Mutations in a minibinder against a DUF1885 family protein

The binder covered a mostly helical surface of a DUF1885 family protein from Metabacillus arenae. This surface combined aromatic and aliphatic side chains with several lysines and an adjoining loop. The 89-residue minibinder met it mainly through its second helix.

Target sequence: MASYAFIKLGEADTGFSREDLLHYIQYYKEITSKTGQQLDWGYENAAFPYDVDDVDDHLVLASKERGYYKIFLSVQQKDENEQKHTYIQVFLPEKATHGDKGKANEFCKFIAKKVKGELHLFSGKVMSFNKK

Starting binder sequence: GEERRRRLREELKALLREGQRLVDASDARGVPLNDEQIEDWADIVVDFYIREVEDNGLPVDEEVLEALVARAEAFVAKARARYEASLLQ

A model of the two together, with the target as the first chain:
């Protein structure tokens, strides 16, 4: 069954864009690729097993590695209480694997922390990073 | 208890940060990560290992965390040895 998680951004973050999201994903890939092979723990391509494809209205993280398929990410806006809120949606397609769900959870926590957002996980659990 | 598990997780992150700084200091071919990037990297690695343990059906208790800390200590020791060797080159 297809499922999603999302990160609700604060009102002050109305300018957050798909390009900003792409930068966070590329940053994640860069820092894990630079140093991920240095551990004797088998922390190889498993840190970021996807190729990133920007298809104008969302990002596609696609893998040819065993155990991974696809994750979709997008930036969406929704009216709530007469205010617009920006959401980052992380979508697992029906064919998503256990590996995809694990990496999606990792991306959600990482991105939510960086943007200080309110994370709504696939499980329905809510984690807030907008308090210090 | 829960407080000890929290302290072990923080110790694990601190060891990973130290090891990465040592790796960066010995790597003449790359641009090292800055402090923020090292902290982000360490958080990601901890989350990955916690997920690996949970995926194998094991609870993340004090014994598991102590084992991960020991592996991080080995990483630091290896990174320090490589860094010290690089000073002789």
């Amino acid at each position: 069954m297809a499922s999603y998680a999302f990160i609700k951004l604060g009102e002050a973050d109305t300018g957050f864009s798909r390009e900003d999201l792409l930068h966070y994903i590329q940053y994640y890939k860069e820092i894990t690729s630079k140093t991920g092979q240095q551990l004797d723990w088998g922390y190889e391509n498993a840190a970021f097993p996807y190729d990133v494809d920007d298809v104008d209205d969302h990002l596609v993280l696609a893998s040819k590695e065993r155990g991974y398929y696809k994750i979709f990410l997008s930036v969406q806006q929704k009216d709530e209480n007469e205010q617009k809120h920006t959401y980052i949606q992380v979508f697992l397609p029906e064919k998503a694997t256990h590996g995809d769900k694990g990496k999606a959870n990792e991306f959600c926590k990482f991105i939510a922390k960086k943007v200080k957002g309110e994370l709504h996980l696939f499980s329905g659990k809510v984690m807030s990073f907008n308090k210090k | 208890g829960e407080e000890r598990r929290r302290r072990l997780r923080e110790e694990l992150k601190a060891l990973l940060r130290e090891g990465q700084r040592l790796v960066d200091a010995s790597d003449a071919r790359g641009v090292p990560l800055n402090d923020e990037q090292i902290e982000d990297w360490a958080d990601i690695v901890v989350d990955f290992y916690i997920r690996e343990v949970e995926d194998n059906g094991l609870p993340v208790d004090e014994e598991v965390l102590e084992a991960l800390v020991a592996r991080a200590e080995a990483f630091v020791a290896k990174a320090r040895a490589r860094y010290e060797a690089s000073l002789l080159q």

All structures and changes in binding described here came from computational prediction, and none was measured in the lab.

Mutant 1. D40->Q, in the binder's second helix, underperformed the starting design in silico by a wide margin. The aspartate had hydrogen-bonded to target Y27, rested against F110 and formed a salt bridge with K114. With glutamine, the binder could not be placed reliably. Glutamine can hydrogen-bond but is longer and uncharged, suggesting that this site needed a short acid.

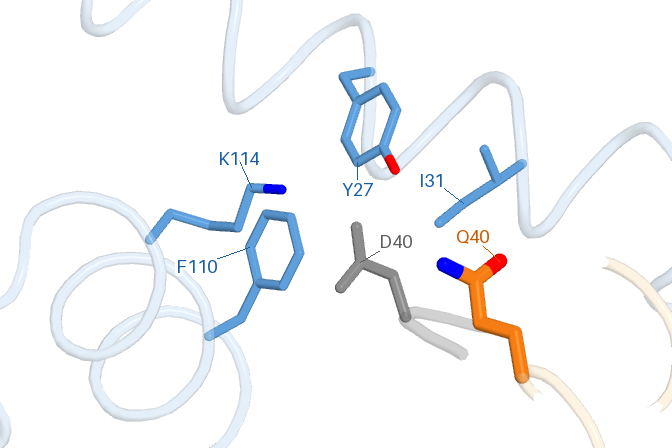
D40->Q laid onto the earlier pose near target Y27, I31, F110 and K114, with the old side chain gray, the new one orange and target residues blue. Each close-up shows one of several predicted models, with close polar atoms joined by dashes; the text counts only contacts that most of the models share.

Mutant 2. V31->S/R51->M performed about as well as the starting design and was not kept. In the binder's loop, V31 had made a backbone hydrogen bond to target K34, which serine only grazed. In the second helix, methionine lay against target N105 and E106 without the arginine's salt bridge to E106. Binder salt bridging to target K113 also passed from D43 to D47. The lost bonds were apparently dispensable or compensated.

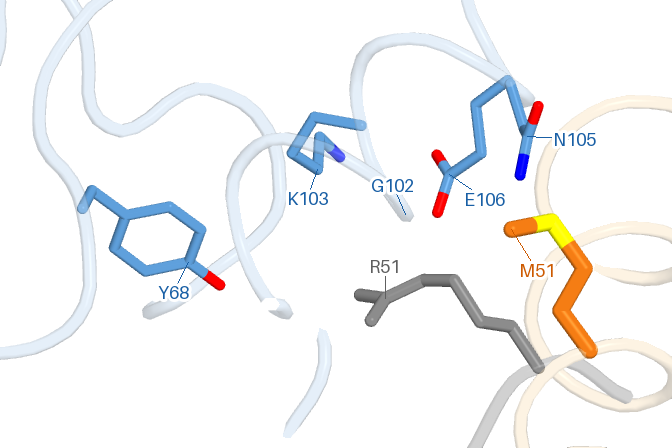
R51->M with target Y68, G102, K103, N105 and E106.

Mutant 3. I44->H/F48->G severely underperformed in silico. On the second helix, I44 had nestled among target Y28, I31, T32 and F110, and F48 had lain against Y43 and A46. No dependable binding mode emerged for the mutant. Histidine brings polarity to a greasy site, while glycine removes a ring and destabilizes helices, so either could have been responsible.

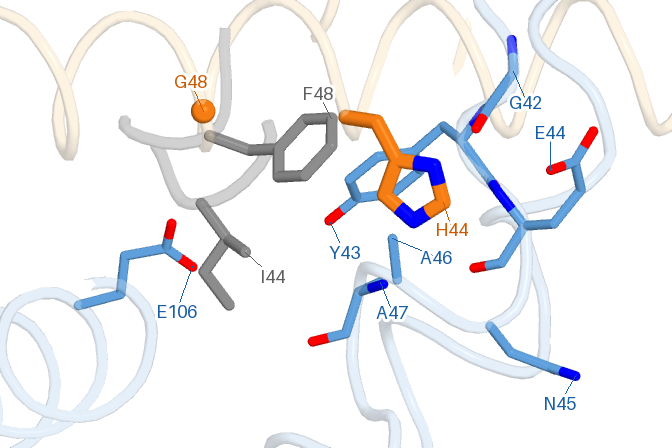
I44->H/F48->G laid onto the earlier pose near target G42, Y43, E44, N45, A46, A47 and E106.

Mutant 4. W41->Q, also in the second helix, underperformed the starting design. The tryptophan had covered target I31, T35 and L39 and hydrogen-bonded to T35. Glutamine kept that bond but reached neither I31 nor L39, and the salt bridge from binder K78 to target D40 disappeared. The ring's broad nonpolar face probably supplied what a hydrogen bond alone could not.

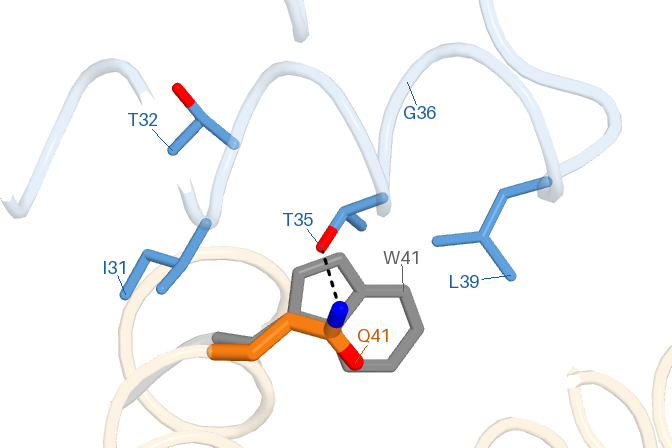
W41->Q with target I31, T32, T35, G36 and L39.

Mutant 5. D47->S left predicted binding essentially unchanged and was set aside. This second-helix aspartate had no consistent target contact, whereas serine hydrogen-bonded to target K113. The binder also docked differently, making the value of that bond hard to judge.

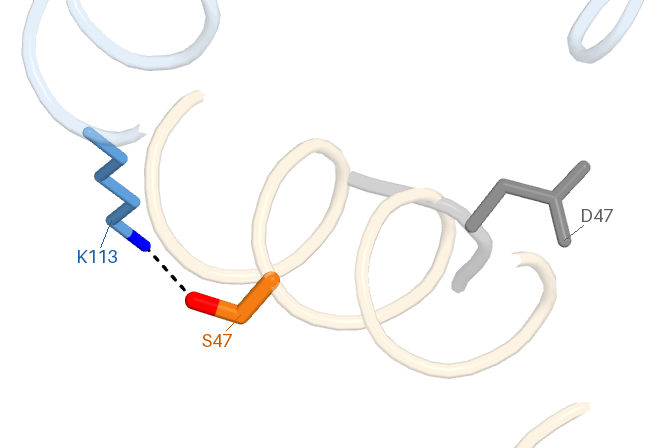
D47->S beside target K113, with the old binder laid onto the new pose.

Mutant 6. At the same position, D47->R heavily underperformed in silico. Although the aspartate had no steady partner to lose, arginine left the complex without a reliable arrangement. Repulsion from target K109 and K113 was a plausible cause, since neutral serine had been tolerated.

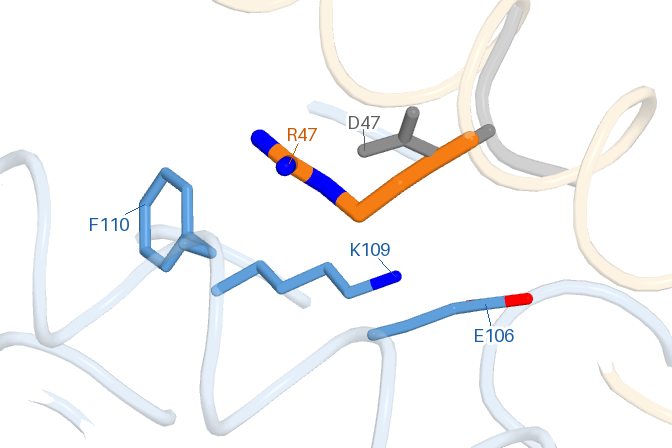
D47->R with target E106, K109 and F110.

Mutant 7. A28->P outperformed the starting design in silico and became the best design so far. Neither residue at this binder loop position made lasting contact with the target. Elsewhere, binder W41 traded target L39 for T32, binder F48 met target W41, and the backbone bond to target K34 was lost. Proline may have stiffened the loop, but the contacts did not directly explain the gain.

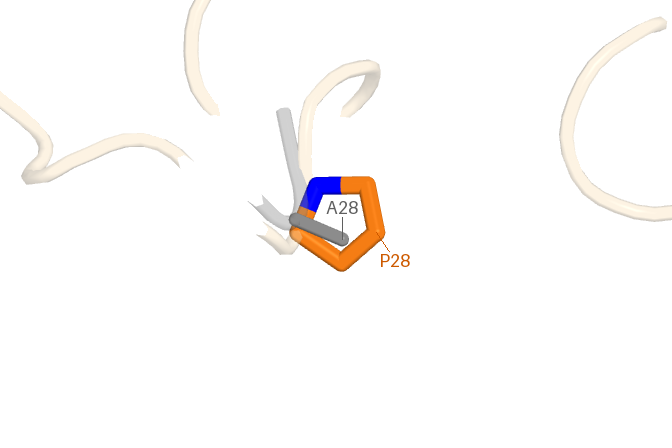
A28->P, with no target residue close enough to be drawn.

Mutant 8. Adding Q20->R in the first helix outperformed the best design so far, and it was carried forward with P28. Glutamine had only brushed target Q38. Arginine lay along Q38 and hydrogen-bonded to the backbone of target I31, probably thanks to its longer reach. Binder W41 also regained target L39, and binder Y49 formed a hydrogen bond to target W41.

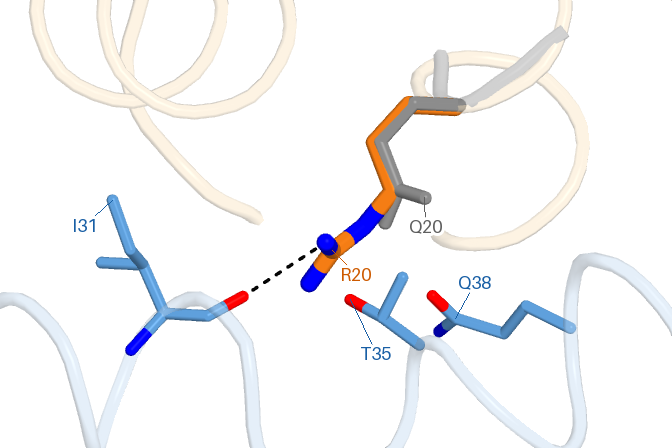
Q20->R with target I31, T35 and Q38.

Mutant 9. F48->W underperformed the best design so far in silico. Phenylalanine had sat against target W41 and E106. Tryptophan kept both, reached T32, T35 and A47, and hydrogen-bonded to Y28 and E106. These richer contacts did not account for the decline, though the larger ring may have fitted with some strain.

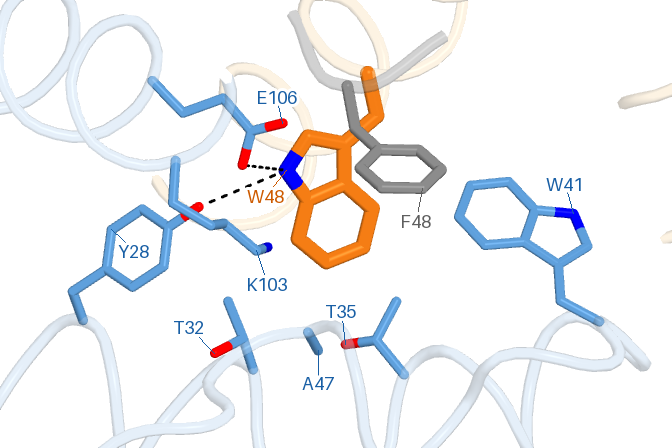
F48->W with target Y28, T32, T35, W41, A47, K103 and E106.

Mutant 10. With D40->I, the binder underperformed by a large margin. Isoleucine touched target Y27, I31 and F110 but could not reproduce the aspartate's hydrogen bond to Y27 or salt bridge to K114. Binder E36 lost its own bridge to K114 too. Together with the glutamine result, this suggested that neither nonpolar nor neutral polar contact could replace the carboxylate.

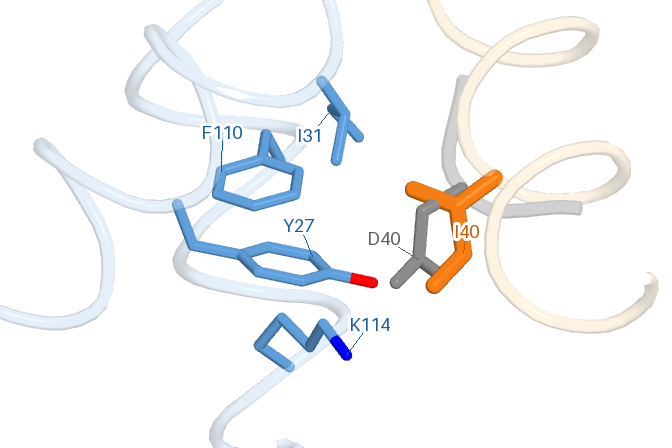
D40->I with target Y27, I31, F110 and K114.

Mutant 11. D47->W/R51->Q outperformed the best design so far in silico, and both mutations were kept. D47, by then salt-bridged to target K113, gave way to a ring lying against K109, F110 and K113. Lysine stems are nonpolar and can cradle an aromatic ring, which may explain why tryptophan was accommodated where arginine was not. Q51 stayed against target G102 and E106 without the salt bridge. Neither mutation was tested alone, so the credit belonged to the pair.

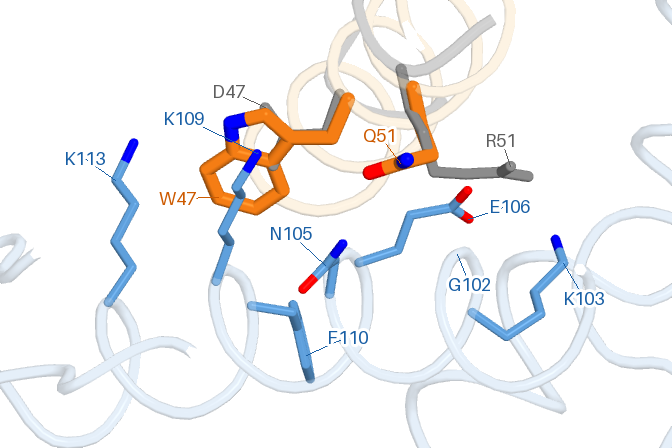
D47->W/R51->Q with target G102, K103, N105, E106, K109, F110 and K113.

Mutant 12. D27->A/F48->Y greatly underperformed the new best design. In the binder's loop, alanine lost the aspartate's faint contact with target K34. Tyrosine kept target E106 but exchanged W41 and A46 for Y43, and binder Y49 lost its hydrogen bond to target W41. The added hydroxyl may have displaced the ring, although an effect of A27 on the loop could not be excluded.

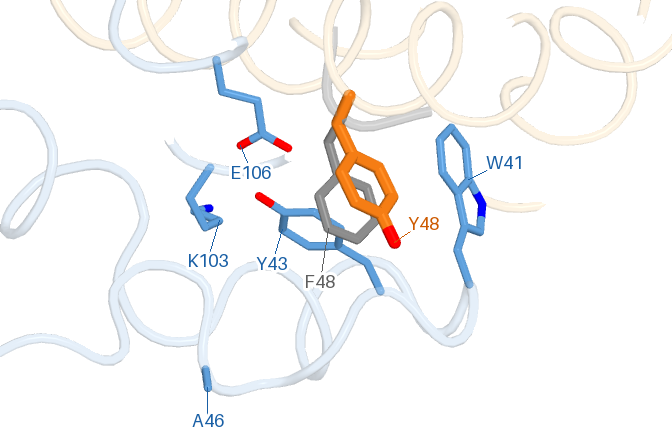
F48->Y with target W41, Y43, A46, K103 and E106.

Mutant 13. E36->K, early in the second helix, roughly matched the best design so far and was not adopted. The glutamate's salt bridge to target K114 vanished, and lysine merely skimmed target Y27. Binder Y49 again lost its hydrogen bond. Both interactions therefore seemed expendable, the bridge perhaps because binder D40 remained available to K114.

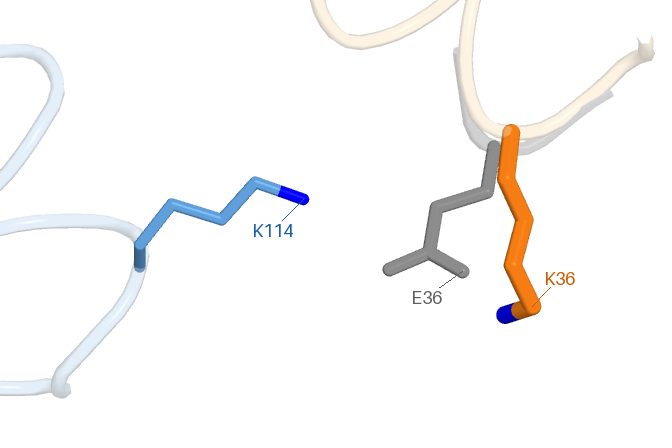
E36->K with target K114.

Mutant 14. V23->I, in the first helix, made no appreciable difference in silico, so valine stayed. Both side chains leaned on target Q38, and the extra carbon found no new partner.

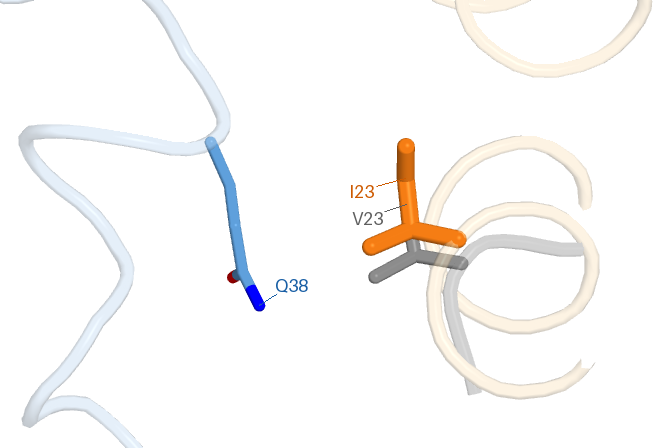
V23->I with target Q38.

Mutant 15. I44->T sharply underperformed the best design so far. Threonine retained target Y28, T32 and F110 but lost I31. Binder L33 also left target I31, and binder R20 lost its bond to that residue's backbone. A smaller, polar side chain probably filled this hydrophobic site poorly, consistent with the earlier mutant containing H44.

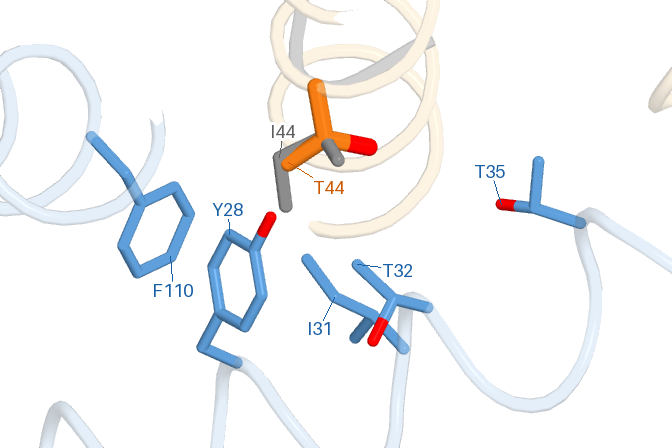
I44->T with target Y28, I31, T32, T35 and F110.

Mutant 16. The reversion R20->Q underperformed in silico, and arginine was retained. Glutamine lost the hydrogen bond to the target I31 backbone and scarcely reached Q38, while binder W41 slipped off target L39. This mirrored mutant 8 and supported arginine's contribution in a second background.

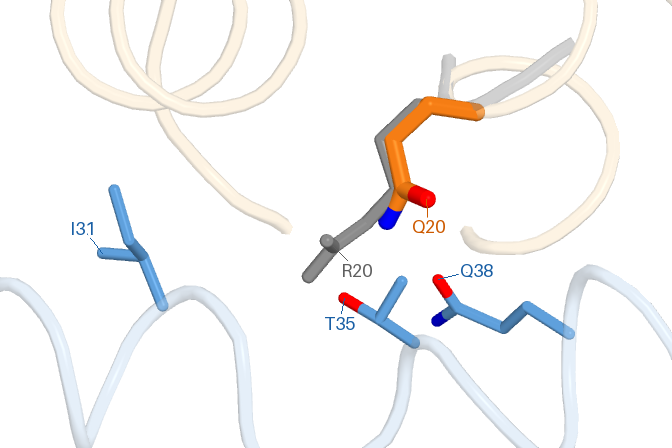
R20->Q with target I31, T35 and Q38.

The best design overall was mutant 11, carrying Q20->R/A28->P/D47->W/R51->Q. It far outperformed the starting design in silico, and its interface was predicted with confidence.

Final binder sequence: GEERRRRLREELKALLREGRRLVDASDPRGVPLNDEQIEDWADIVVWFYIQEVEDNGLPVDEEVLEALVARAEAFVAKARARYEASLLQ

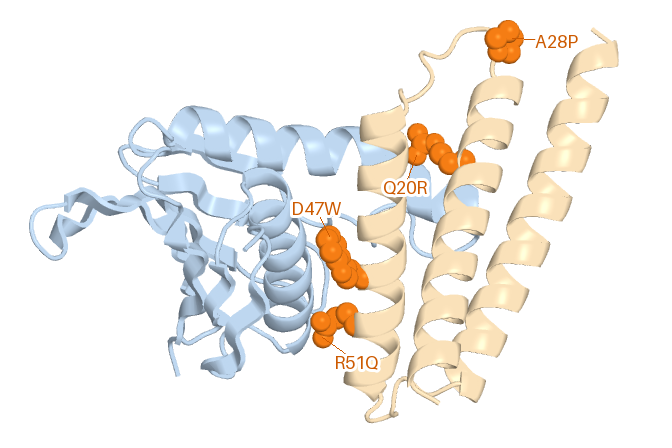
The final complex, with the target pale blue, the binder pale orange and side chains that differ from the start shown as orange spheres.

For this target, the predictions favored an interface carried by the binder's second helix: a short acid at 40 for target Y27 and K114, tryptophan at 41 across I31, T35 and L39, and a branched hydrophobe at 44 among Y28, I31, T32 and F110. Phenylalanine was preferred at 48, beside the target's loop. Arginine at binder position 20 and proline at 28 each improved predicted binding, as did W47 and Q51 together, while positions 23 and 36 tolerated the changes tried. The predictions argued against removing the charge at 40, placing smaller polar residues at 41 or 44, enlarging the ring at 48, or putting arginine at 47 near the target's lysines.